# Redesigning a minibinder for ribosomal protein bS6

The target was small ribosomal subunit protein bS6 from Candidatus Paceibacterota: MSLKILPKKEIRAYELTLLLPANLTSDELETARGELRELLKKHQATITEEADWGRKYLAYTIKHTGTRHNEANYLHWIVSTAPKQIAKLEFELHNAPRVIRHLLVVAEPKKNPAPTPTEEKQAV

The starting design was a 93-residue helical minibinder: SEERERIRRIMEKYAARLEEAAAKLEEGDEEAEEAIRSIAREALNEVKKMRRVSRSRELRLFLAEFILTMEIMGEHGSSRTIVRYFRYFLRNV

Predicted starting complex, target first:
């Protein structure tokens, strides 16, 4: 049983990794960035940091929309939005034609130190 | 499945070591950054071996995504980013 008298707005930070096709020209890459910024804005997501990690050879071939990709342009953004927007954002990113892959990971500030269980951890 | 559980246990082992190093990083231990990167490389090497012998298509794709992502995070990401993405993959194994 949960009593919810008032709507509660919660904003959290996420790390968003985006893989875009390697064969995009500089202009096409900028267009793709703009489209992604608008997508994030549509979901009340604020980009607080943008990084372009460049074109990278992939450890395996990714097949996306009938095209094989051995290389990708990597973007790494820090995004703030309400957690309720994440499912919708994930869905739209999954369906974005220029996005080969995305990873959306919570970027939580550290609240409690991790325990140090290494000496008592199970063997693997 | 037995293979999935073995992967989880291996990742949990490395995660415990990563969390210990991350705590030292927050305490200002300068060696913790290299420790995090070293532990992540060890985990990556072990996962590569597991992927080569995995017969599960679903698991092979998960491990491939882990390998791809962690290589990039090791190359361009901060030590904290490495720990964050490792946690993400452990949660989703």
């Amino acid at each position: 049983m949960s009593l919810k008298i008032l709507p509660k707005k919660e904003i959290r930070a996420y790390e968003l990794t985006l893989l875009l096709p390697a064969n995009l020209t500089s202009d096409e890459l900028e267009t793709a960035r703009g489209e992604l910024r608008e997508l994030l804005k549509k979901h009340q997501a604020t980009i607080t940091e943008e990084a372009d990690w460049g074109r990278k050879y992939l450890a395996y071939t990714i097949k996306h929309t009938g095209t094989r990709h051995n290389e990708a342009n990597y973007l790494h953004w820090i995004v703030s939005t309400a957690p309720k927007q994440i499912a919708k954002l994930e869905f739209e990113l999954h369906n974005a034609p220029r996005v080969i892959r995305h990873l959306l990971v919570v970027a939580e500030p550290k609240k409690n130190p991790a325990p140090t269980p290494t000496e008592e951890k199970q063997a693997v | 499945s037995e293979e999935r559980e073995r992967i989880r246990r291996i990742m949990e082992k490395y995660a415990a070591r990563l969390e210990e190093a991350a705590a030292k990083l927050e305490e200002g231990d300068e060696e913790a950054e290299e420790a995090i990167r070293s532990i992540a490389r060890e985990a990556l090497n072990e996962v590569k071996k597991m992927r080569r012998v995995s017969r599960s298509r679903e698991l092979r794709l998960f491990l491939a995504e882990f390998i791809l992502t962690m290589e990039i995070m090791g190359e361009h990401g901060s030590s904290r980013t490495i720990v964050r993405y490792f946690r993400y993959f452990l949660r989703n194994v």

The site lay on the target's strands, including E15, T17, W53, K56, Y74, R101, L103 and V105, and on loops carrying L58, Y60 and A107. The binder met it mainly with helices 3 and 4. Nothing was measured: all structures and effects on binding were computed. Each round made one change to the parent, the best design up to that point.

## Round 1: G77L

With G77L, predicted binding came out weaker than for the parent. The binder's loop glycine had only grazed target W53, and the variant had no reliable pose. The loop may have needed glycine's small size or backbone freedom.

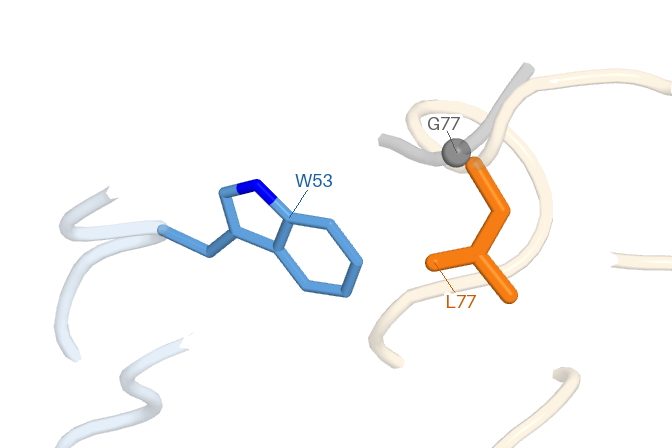
G77L overlaid on the earlier pose near target W53, with the old side chain gray, the new one orange and target residues blue. In every panel, a dashed line is a polar contact in that particular model; the discussion ignores those that don't recur across predictions.

## Round 2: E75D

The E75D variant's predicted affinity sank below the parent's. On helix 3, binder E75 had formed a salt bridge with target K56; with aspartate, the binder could not be placed confidently. The charge was unchanged, so the shorter reach may have been responsible.

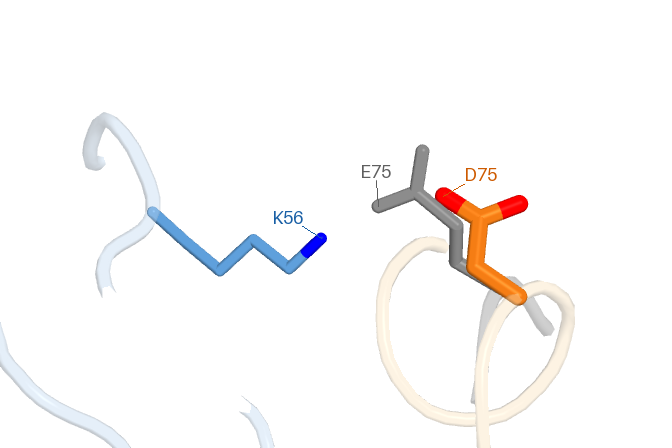
E75D beside target K56.

## Round 3: Y85L

Carrying Y85L, the design was predicted to bind more weakly than the parent. On helix 4, the tyrosine had rested against target E15, L103 and V105 and hydrogen-bonded to T17. Leucine, with neither a ring nor a polar group, gave no dependable pose.

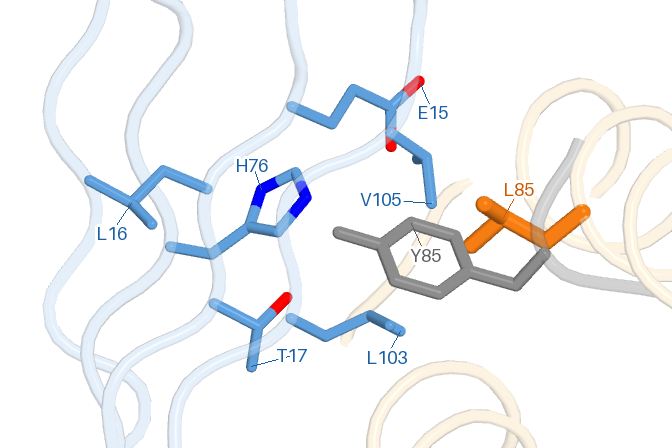
Y85L among target E15, T17, L103 and V105.

## Round 4: M73H

With M73H, computed binding came out weaker than the parent's. The helix 3 methionine had lain against target T17 and W53, whereas the variant's placement was uncertain. A rigid, polar ring may have fitted poorly where a nonpolar chain had sat.

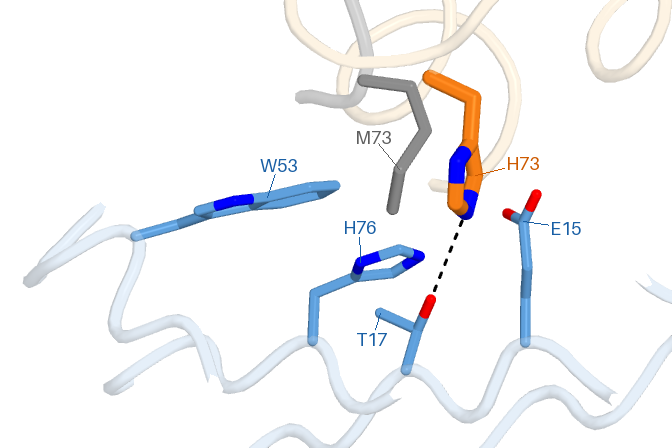
M73H near target T17 and W53.

## Round 5: E20W

The E20W variant's predicted affinity stayed about level with the parent's. Neither residue at this helix 1 position made lasting contact with the target, so the starting design remained the parent.

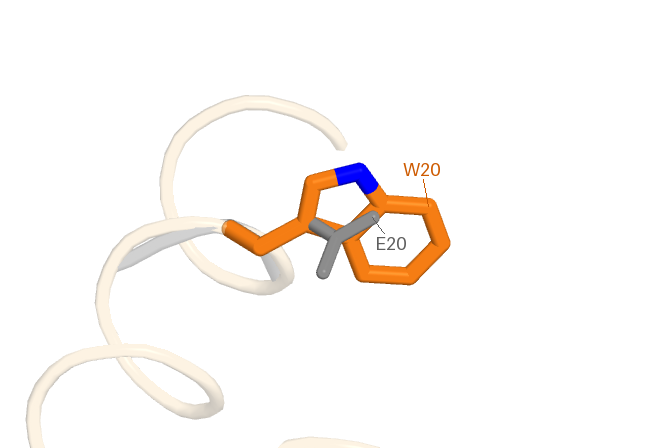
E20W, with the old binder overlaid on the new pose and no target residue close enough to draw.

## Round 6: I72P

Carrying I72P, the design was predicted to bind far more strongly, and it became the parent. Proline nestled against the same target residues as isoleucine: W53, K56 and Y74. Nearby, binder L68 gained contact with target I62 and a backbone hydrogen bond to Y74. Proline cannot donate a helical hydrogen bond, so it may have reshaped helix 3 and freed a backbone carbonyl for the target.

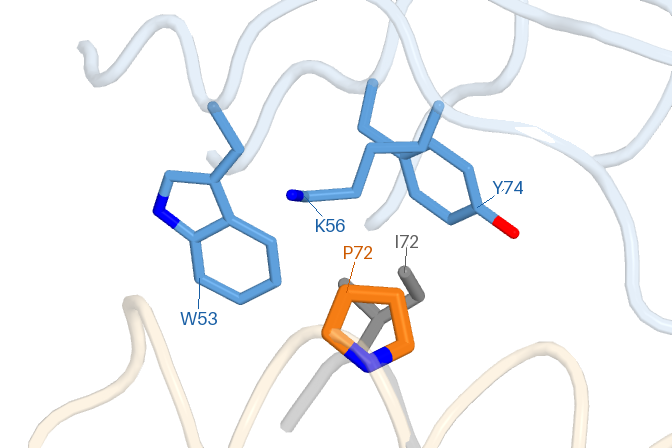
I72P against target W53, K56 and Y74.

## Round 7: H76Y

With H76Y, predicted binding came out far weaker than for the parent. Binder H76, on helix 3, had pressed against target W53 and K56 and hydrogen-bonded to K56. The variant yielded no trustworthy pose, perhaps because the longer ring system could not reproduce that fit.

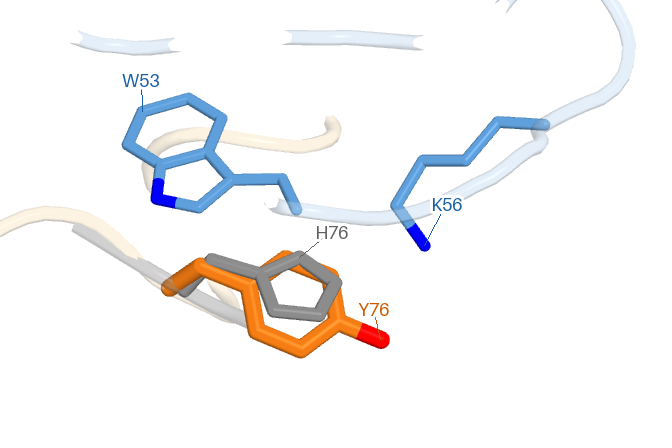
H76Y overlaid on the earlier pose beside target W53 and K56.

## Round 8: Y85H

The Y85H variant's predicted affinity rose far above the parent's, and the change was kept. Histidine still touched target E15 and V105, but gave up tyrosine's contact with L103 and its hydrogen bonds to T17 and the E15 backbone. Those losses did not explain the gain; a compact polar ring may simply have sat more comfortably beside E15.

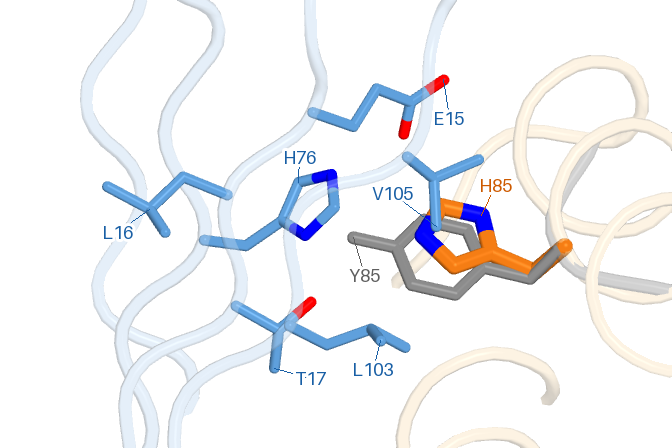
Y85H among target E15, T17, L103 and V105.

## Round 9: E71L

Carrying E71L, the design was expected to bind far more weakly than the parent. The helix 3 glutamate had no stable partner, while leucine reached target L58, and binder A64 gained a backbone hydrogen bond to Y60. However, binder I67 left target A59 and P72 left K56, suggesting that the new packing pulled the helix out of position.

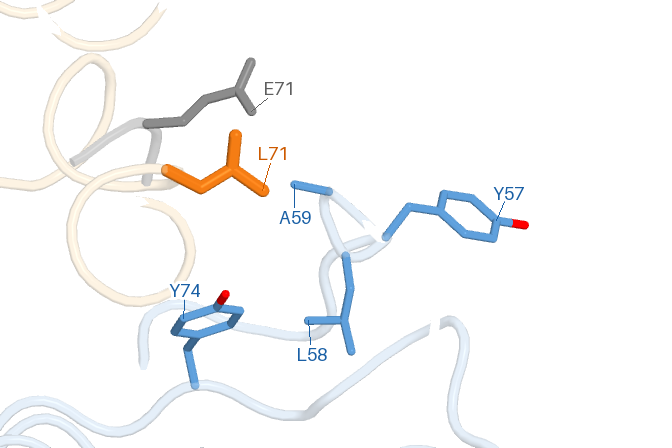
E71L near target L58, A59 and Y74.

## Round 10: A64G

With A64G, modelled binding came out stronger, making this the new parent. On helix 3, alanine had leaned on target Y60, which glycine only brushed. Removing the methyl group may have eased crowding, though the contacts alone did not account for the improvement.

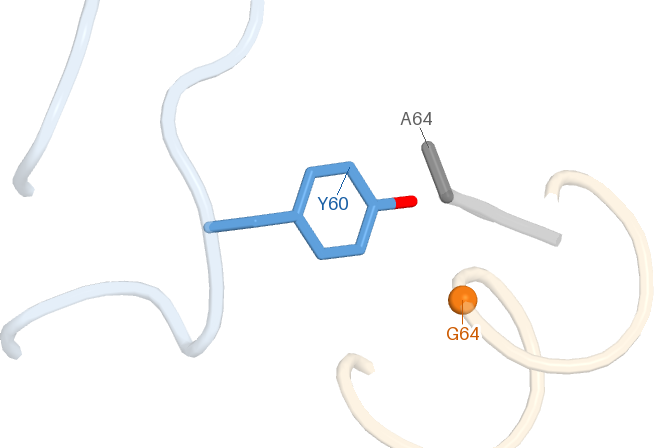
A64G beside target Y60.

## Round 11: G77L

Made in the current parent, G77L sent predicted affinity far lower. Leucine now lay against target W53 and target H76, where glycine had merely skimmed W53. Binder R84 gained a salt bridge to target E108 and G64 a backbone hydrogen bond to Y60, while I67 lost target A59. As in round 1, loop strain could have outweighed any benefit from the larger side chain.

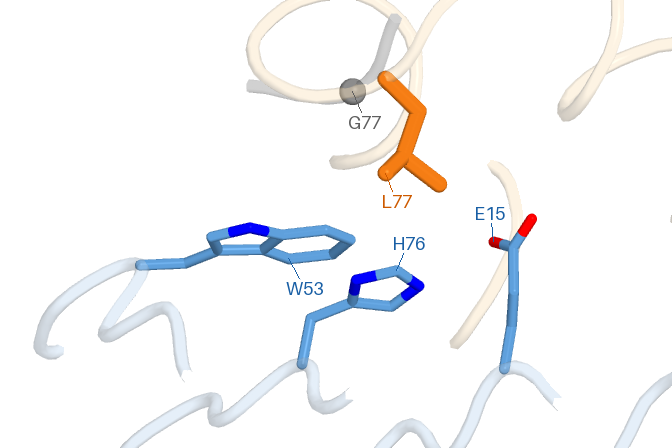
G77L near target E15, W53 and H76.

## Round 12: M73V

Carrying M73V, the design was predicted to bind about as well as the parent, which was retained. Both residues contacted target W53. Read alongside round 4, this suggested that nonpolar character mattered more here than length.

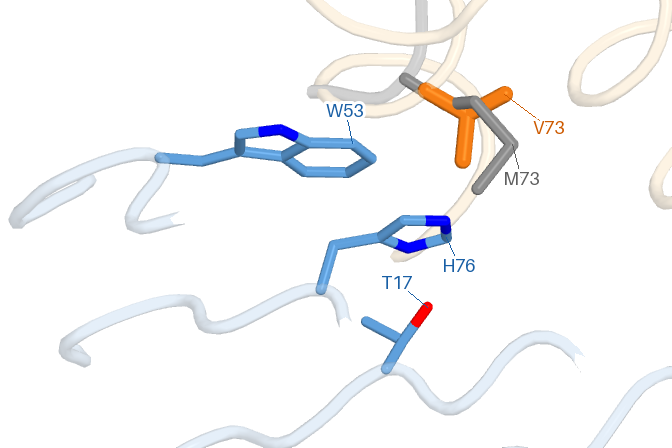
M73V near target T17, W53 and H76.

## Round 13: H85Y

With H85Y, predicted binding came out weaker than for the parent. Tyrosine added packing with target T17 and L103 and restored the hydrogen bonds to T17 and the E15 backbone. This reversal supported round 8: the more extensively connected residue was again the less favored.

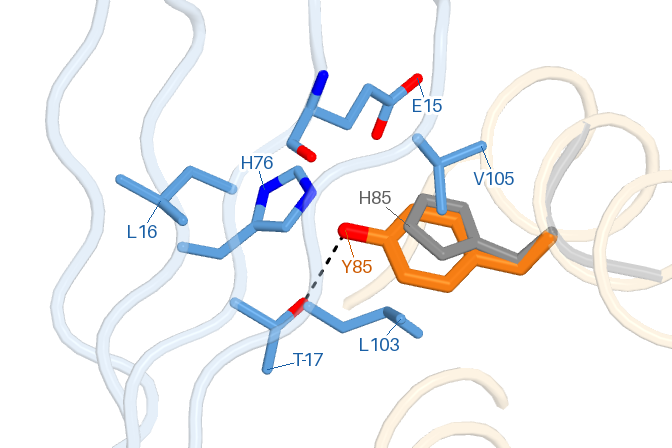
H85Y near target E15, T17, L103 and V105, with the old binder overlaid on the new pose.

## Round 14: R87A

The R87A variant's computed affinity stayed roughly level with the parent's, and the change was not adopted. The helix 4 arginine had only just reached target E108, so alanine, with no persistent contact, apparently gave up little.

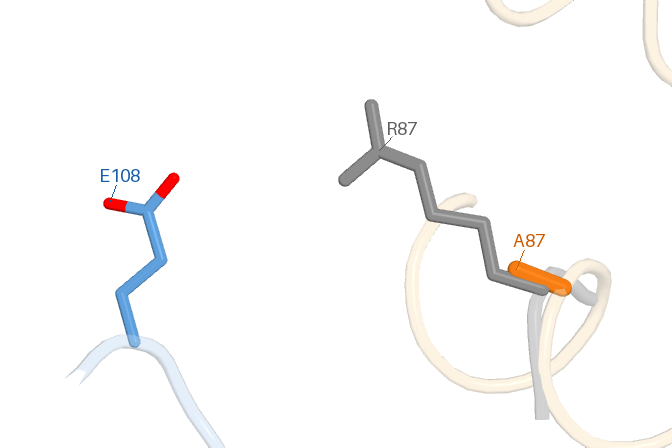
R87A near target E108.

## Round 15: H85F

Carrying H85F, the design was predicted to bind more weakly than the parent. Phenylalanine kept histidine's contacts with target E15 and V105 and added target H76 and L103. Tyrosine's hydroxyl was therefore unlikely to be its only drawback. Given leucine's earlier result too, the position seemed to favor a ring both small and polar.

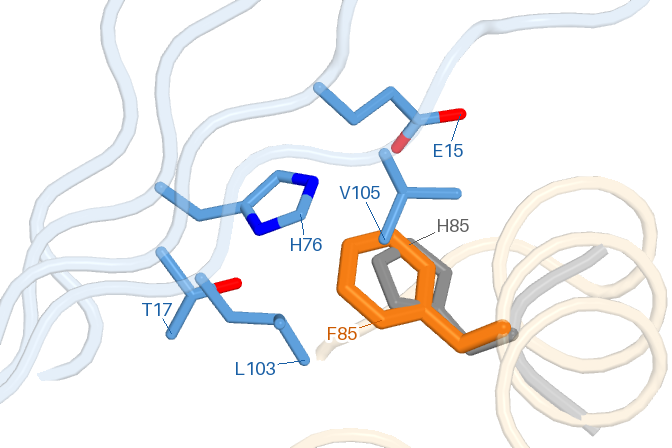
H85F among target E15, H76, L103 and V105.

## Round 16: L68V

With L68V, predicted binding came out about equal to the parent's, so leucine stayed. On helix 3, valine preserved the contacts with target Y60 and I62 and the backbone hydrogen bond to Y74. It lost target L58, and binder T69 lost L103, at no evident cost.

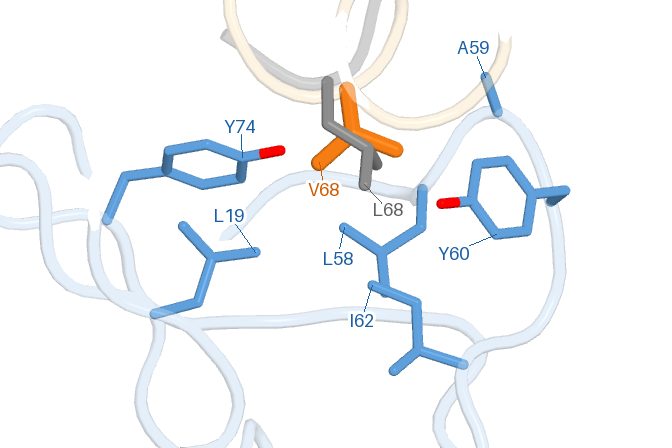
L68V among target L58, Y60, I62 and Y74.

## The final design

The best design combined A64G, I72P and Y85H and was predicted to bind far more strongly than the start, with a confidently modelled interface: SEERERIRRIMEKYAARLEEAAAKLEEGDEEAEEAIRSIAREALNEVKKMRRVSRSRELRLFLGEFILTMEPMGEHGSSRTIVRHFRYFLRNV

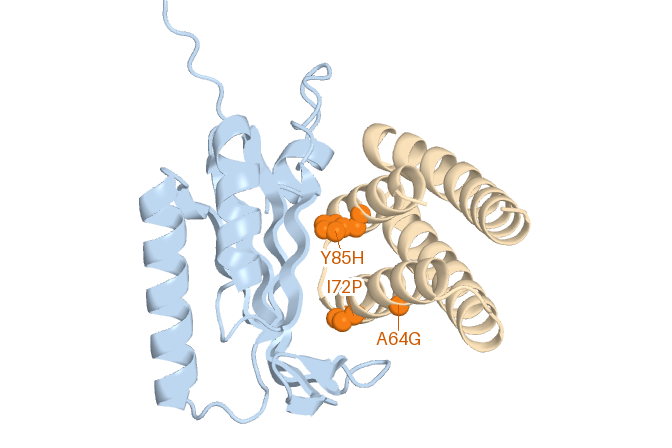
The final complex, with the target pale blue, the binder pale orange and side chains that differ from the start as orange spheres.

## What this target wants from a binder

Along binder helix 3, the predictions favored proline at 72 against target W53, K56 and Y74, with full-length E75 and compact H76 engaging K56. They accepted either of the nonpolar residues tried at 68, facing target Y60 and I62, and at 73, facing W53. Glycine was preferred at 64, beside target Y60, and at loop position 77.

On helix 4, they favored histidine at 85, against target E15 and V105. Other modelled contacts were never tested by substitution: binder T81 and R84 with target E15, Y88 and F89 with the nonpolar patch around L103, E65 with R101, I67 with A59, and R51 with Y60.

The predictions argued against leucine at 71 or 77, histidine at 73, aspartate at 75, tyrosine at 76, and leucine or larger rings at 85. Changes at the peripheral positions 20 and 87 made little difference. Overall, they favored compact side chains that fitted this surface over bulkier ones that merely touched more of it.